# Side-chain changes in a minibinder against NrdR

A helical phenylalanine, flanked by valine and methionine side chains, marks this site on NrdR, a bacterial transcriptional repressor. Lysine, arginine and aspartate residues lie alongside this nonpolar patch.

Target sequence: MECPNCHENASKVIDSRPSDENRSIRRRRECENCGYRFTTFERVEQTPLLVIKNDGTREPFNREKILRGVMMAAQKRPISSQQLDTLVDHVDNAVRKQGVSEISSKEIGEIVMDELANLDDVAYIRFASIYRQFTDVSGFMEAMTDMLKKQHGED

Starting binder sequence: EVKLLPANPEERKEIIRQLRENGVDLSDYKGKTYYVDEDPGKRWFLFIGRNKKGRLAMFFLVNGELIIIAQ

All structures and outcomes here are computed predictions, untested by experiment. Each mutant is compared with the parent, the best design up to that point. The binder has 71 residues, and every residue named with a higher number belongs to the target.

1. What happens when the binder takes Ile68 to Leu and Ala70 to Glu, at positions that graze the target's Ser129 and Phe134, respectively? The mutant ranks far lower and has no reliable placement on the target. A charge beside Phe134 may be costly, or leucine may suit the strand less than isoleucine does.

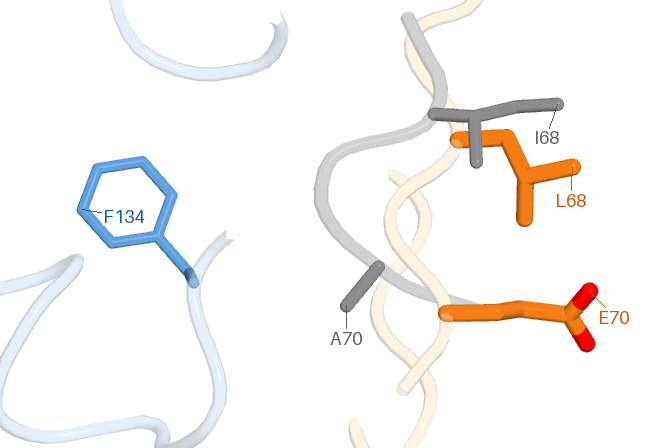
Ile68 to Leu and Ala70 to Glu are overlaid on the parent's pose near Phe134, with old side chains gray, new ones orange and target residues blue. Here and below, any dashes link polar atoms that lie close in one sampled model; the discussion ignores those that don't recur across predictions.

2. Binder Leu4, on the first strand, rests against the target's Met141. How does Leu4 to Tyr fare? It ranks lower. No dependable complex is predicted, so it is only a guess that the larger, hydroxyl-bearing ring fits this nonpolar spot poorly.

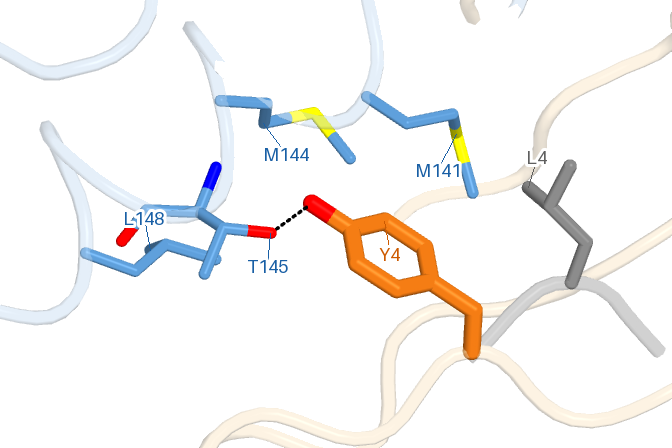
Leu4 to Tyr is shown with target Met141, Met144, Thr145 and Leu148.

3. What follows from Ile48 to Phe, where the binder's third strand meets the target's Val137? The result is a lower rank. The binder's position becomes uncertain, perhaps because the ring needs more room than Val137 leaves.

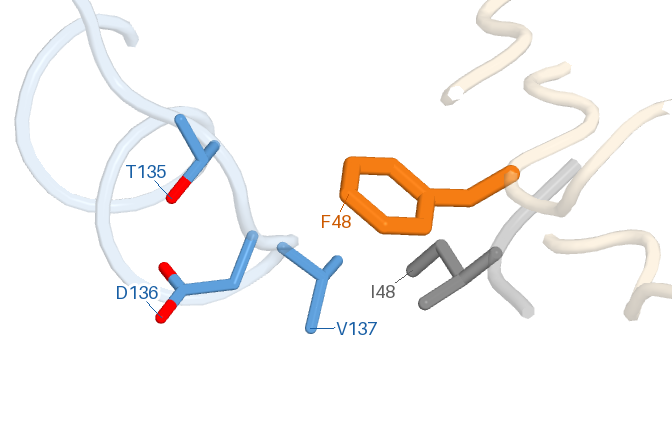
Ile48 to Phe appears beside target Thr135, Asp136 and Val137.

4. Binder Asp39, on the second strand, makes no lasting contact with the target. Does Asp39 to Met matter? This mutant ranks higher and becomes the parent. Methionine reaches the target's Leu148, probably extending the nonpolar interface where a short, charged side chain could not.

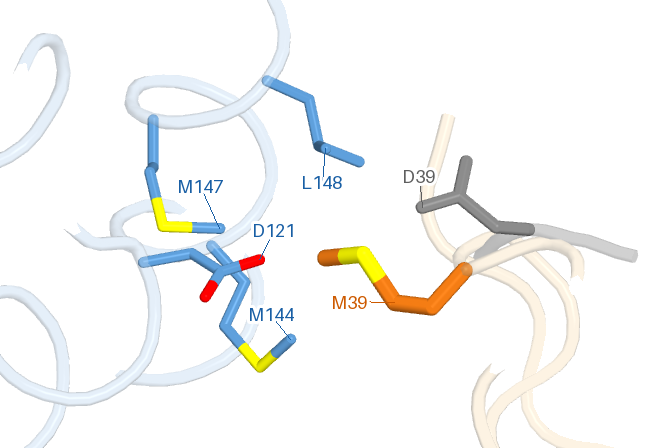
Asp39 to Met is drawn with target Asp121, Met144, Met147 and Leu148.

5. Neither Leu19 in the binder's helix nor Gly49 in its third strand consistently touches the target. What do Leu19 to Phe and Gly49 to Ala do? Together they rank far lower, with no trustworthy pose. Interface contacts offer no explanation, though added bulk may disturb the binder's own fold.

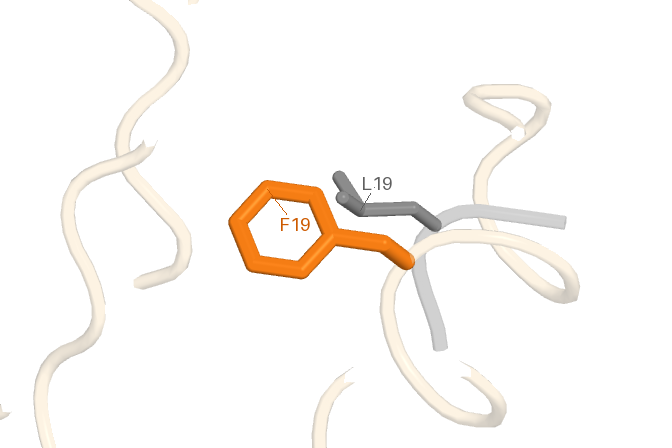
Leu19 to Phe is overlaid on the parent's pose, with no target residue near enough to draw.

6. On the binder's fifth strand, Glu65 forms a salt bridge with the target's Arg126, and Ile68 brushes Ser129. Where do Glu65 to Gln and Ile68 to Thr leave the design? It ranks lower than the parent. Gln65 hydrogen bonds to Arg126 and the backbone of Lys76, while Thr68 still brushes Ser129. Neutral hydrogen bonds may not replace the charge pair, although the threonine could also be responsible.

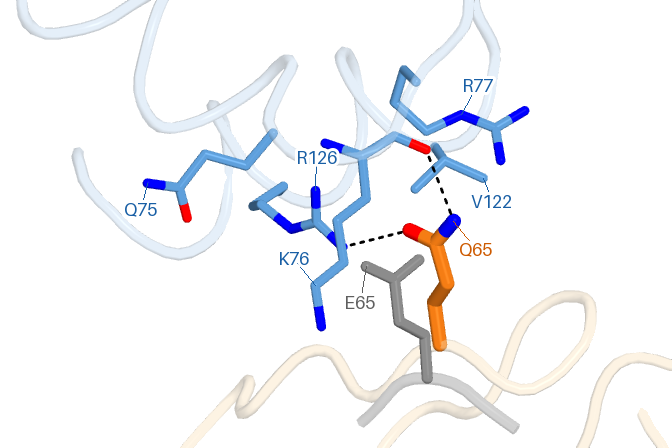
Glu65 to Gln is shown among target Gln75, Lys76, Arg77, Val122 and Arg126.

7. Phe60, on the binder's fourth strand, lies against the target's Ile125 and Met144. What is the effect of Phe60 to Leu? The mutant ranks higher, and the change is kept. Leu60 only skims Ile125, so added contact does not explain the gain. The smaller side chain may let its neighbours settle more comfortably.

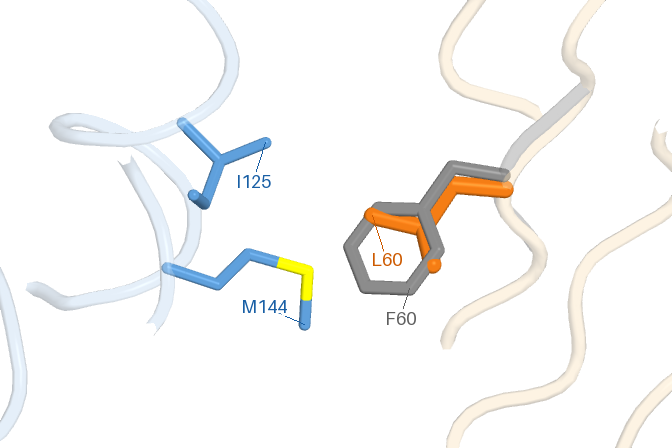
Phe60 to Leu appears with target Ile125 and Met144.

8. How does Trp44 to Phe compare, given that this third-strand tryptophan touches the target's Asp121, Ile125 and Met144? It ranks far lower. Phe44 keeps Ile125 and Met144 but loses Asp121, even as binder Leu60 closes on Ile125 and the Ile68 backbone hydrogen bonds to Ser129. The broader indole, with its polar NH, probably suits this boundary between charged and nonpolar surface better.

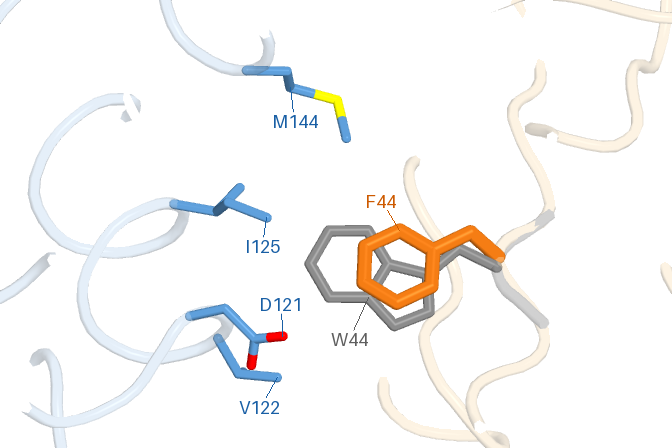
Trp44 to Phe is drawn beside target Asp121, Val122, Ile125 and Met144.

9. What if the same tryptophan changes instead by Trp44 to His, along with Leu46 to Val, where the binder presses on the target's Phe140? The pair ranks far lower, and no convincing complex emerges. Both side chains shrink, which likely leaves the nonpolar patch poorly covered.

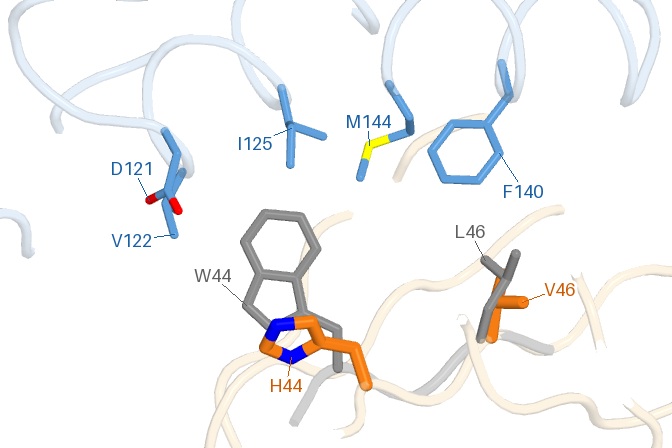
Trp44 to His and Leu46 to Val are shown with target Asp121, Val122, Ile125, Phe140 and Met144.

10. Binder Glu1 has no regular partner on the target, while Ile48 sits against Val137. What comes of Glu1 to Ser with Ile48 to Val? A higher rank makes this the new parent. Ser1 lightly touches the target's Thr145, and Val48 keeps Val137. Binder Met58 gains Asp136 and Leu60 gains Phe140, while Val2 loses Leu148. Valine may allow a closer fit, but neither change is tested alone.

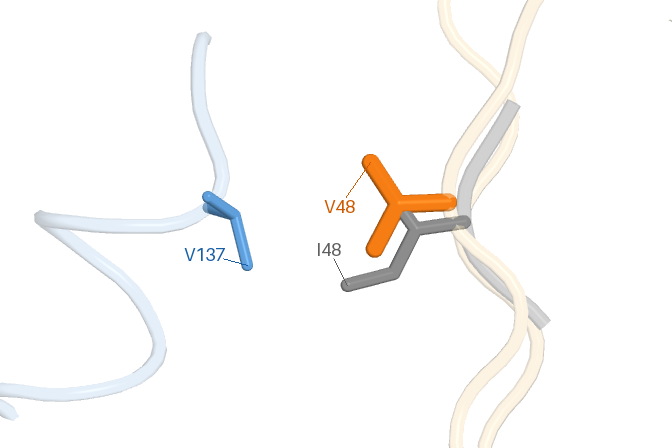
Ile48 to Val appears next to target Val137.

11. With binder Val48 now against the target's Val137, how does Val48 to Phe turn out? The mutant ranks far lower. The ring contacts Asp136 and Val137, and binder Val2 and Leu4 gain contacts, but Met58 loses Val137 and Lys42 approaches the target's like-charged Arg77. Bulk here seems to shift the binder, consistent with the earlier phenylalanine at this position.

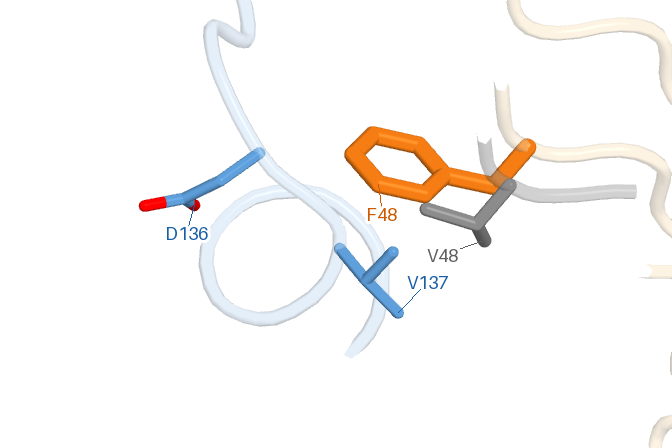
Val48 to Phe is drawn with target Asp136 and Val137.

12. Binder Lys42 forms a salt bridge with the target's Asp121, and Ile67 leans on Val122. How do Lys42 to Gln and Ile67 to Arg fare? They rank far lower, leaving the pose unresolved. One change removes a charge pair and the other brings positive charge near the target's Arg77 and Arg126, so either could be harmful.

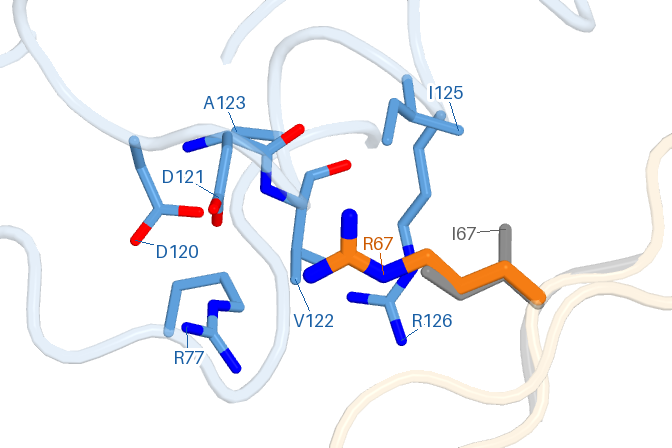
Ile67 to Arg is overlaid on the parent's pose near target Arg77, Asp121, Val122, Ile125 and Arg126.

13. What about Leu60 to Met with Ile69 to Tyr, where binder Leu60 touches the target's Ile125 and Phe140, and Ile69 touches Phe134 and Phe140? This combination ranks far lower and cannot be placed with confidence. Tyrosine may be too large or polar beside the two rings, though methionine may contribute.

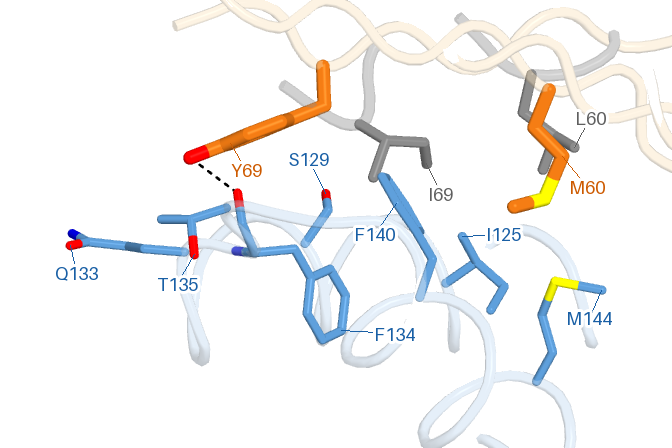
Ile69 to Tyr and Leu60 to Met appear among target Ile125, Ser129, Phe134, Phe140 and Met144.

14. In this parent, Glu65 pairs with the target's Arg77 and Arg126, while Ile69 meets Phe134 and Phe140. Where do Glu65 to Arg and Ile69 to Leu rank? They come out about level with the parent, which stays. Arg65 merely grazes Lys76, whereas Leu69 keeps both rings and adds Ile125 and Ser129. Binder Val2, Leu4 and Val36 gain contacts, and Met58 loses Val137. Extra packing may offset the lost salt bridges.

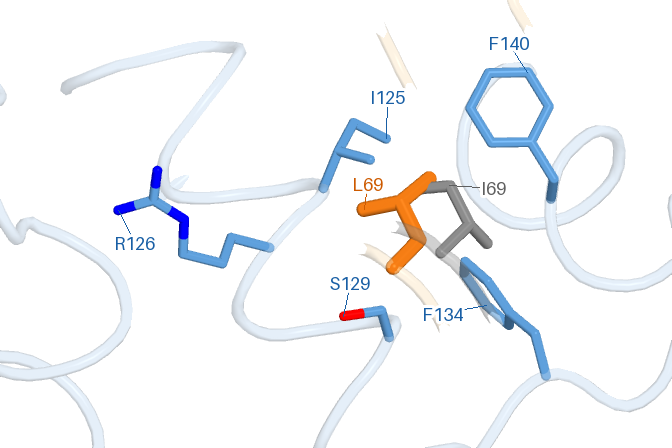
Ile69 to Leu is shown with target Ile125, Arg126, Ser129, Phe134 and Phe140.

15. What does Ile69 to Val do alone, at that same contact with the target's Phe134 and Phe140? The rank is essentially unchanged, and isoleucine is retained. Valine still reaches both rings, suggesting that the extra carbon contributes little.

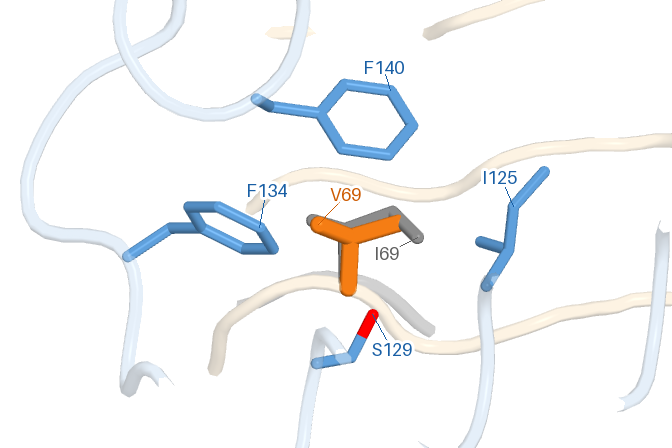
Ile69 to Val is drawn beside target Ile125, Ser129, Phe134 and Phe140.

16. Binder Leu4 contacts the target's Met141, and Met39 contacts Leu148. How does the design respond to Leu4 to Phe and Met39 to Phe? It ranks lower. Phe4 spreads over Val137, Phe140, Met141 and Met144, and Phe39 over Met144, Met147 and Leu148, but binder Val2 loses Met141 and Leu60 loses Phe140. The rings may gain their contacts at the expense of the overall fit.

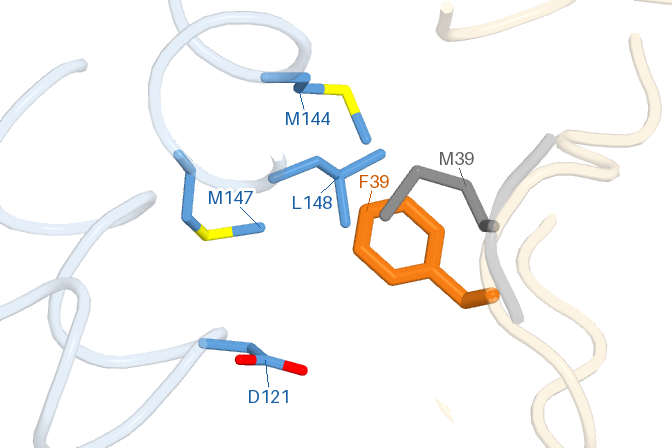
Met39 to Phe appears with target Asp121, Met144, Met147 and Leu148.

17. Asp37, on the binder's second strand, has no persistent target contact, and Ile67 rests on the target's Val122. What results from Asp37 to Val with Ile67 to Tyr? The mutant ranks higher, and both changes are kept. Val37 meets Phe140, while Tyr67 lies against Lys76, Arg77, Val122 and Arg126 and hydrogen bonds to Arg77. Binder Val2, Leu4 and Trp44 gain contacts, while Met39 loses Leu148, Met58 loses Asp136 and Leu60 loses Phe140. Valine plausibly suits the nonpolar patch and tyrosine the basic edge, but their contributions cannot be separated.

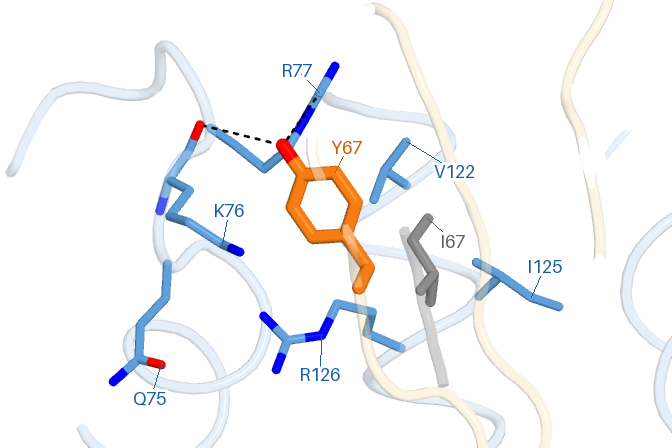
Ile67 to Tyr is shown among target Gln75, Lys76, Arg77, Val122, Ile125 and Arg126.

The best design overall carries Glu1 to Ser, Asp37 to Val, Asp39 to Met, Ile48 to Val, Phe60 to Leu and Ile67 to Tyr. It ranks far higher than the start, and its interface is predicted with confidence.

Final binder sequence: SVKLLPANPEERKEIIRQLRENGVDLSDYKGKTYYVVEMPGKRWFLFVGRNKKGRLAMFLLVNGELYIIAQ

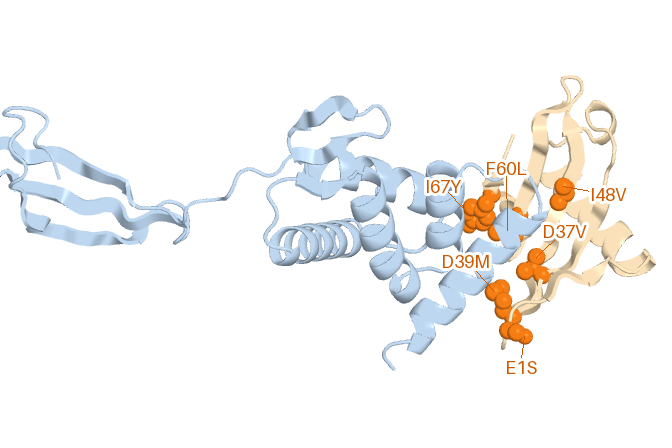
The final complex has the target in pale blue and the binder in pale orange, with side chains that differ from the start as orange spheres.

Against this target, the predictions favor strands that present moderately sized nonpolar side chains to the helix bearing Phe140. Binder Val37, Leu46 and Met58 cover that ring, Leu4 and Val48 meet Val137, and Val2 and Met39 lie farther along the helix, around Met144. Methionine is preferred to aspartate at binder position 39, and leucine to phenylalanine at 60. At 69, beside the target's Phe134, isoleucine and valine serve about equally, and leucine may too.

Large rings are favored near the charged edge: binder Trp44 beside the target's Asp121 and, on the evidence of a paired change, Tyr67 against Arg77 and Arg126. The best design also keeps complementary charges, with binder Lys42 facing Asp121 and Glu65 facing the basic residues, although neither is changed alone and one mutant lacking Glu65 holds level.

The predictions argue most directly against phenylalanine at binder positions 44 and 48 and tyrosine at 4. Paired changes add less certain warnings against phenylalanine at 4 and 39, arginine at 67, tyrosine at 69, glutamate at 70 and extra bulk at 19 and 49. Across the nonpolar patch, they favor side chains that fit the available space over those that simply touch more of the target.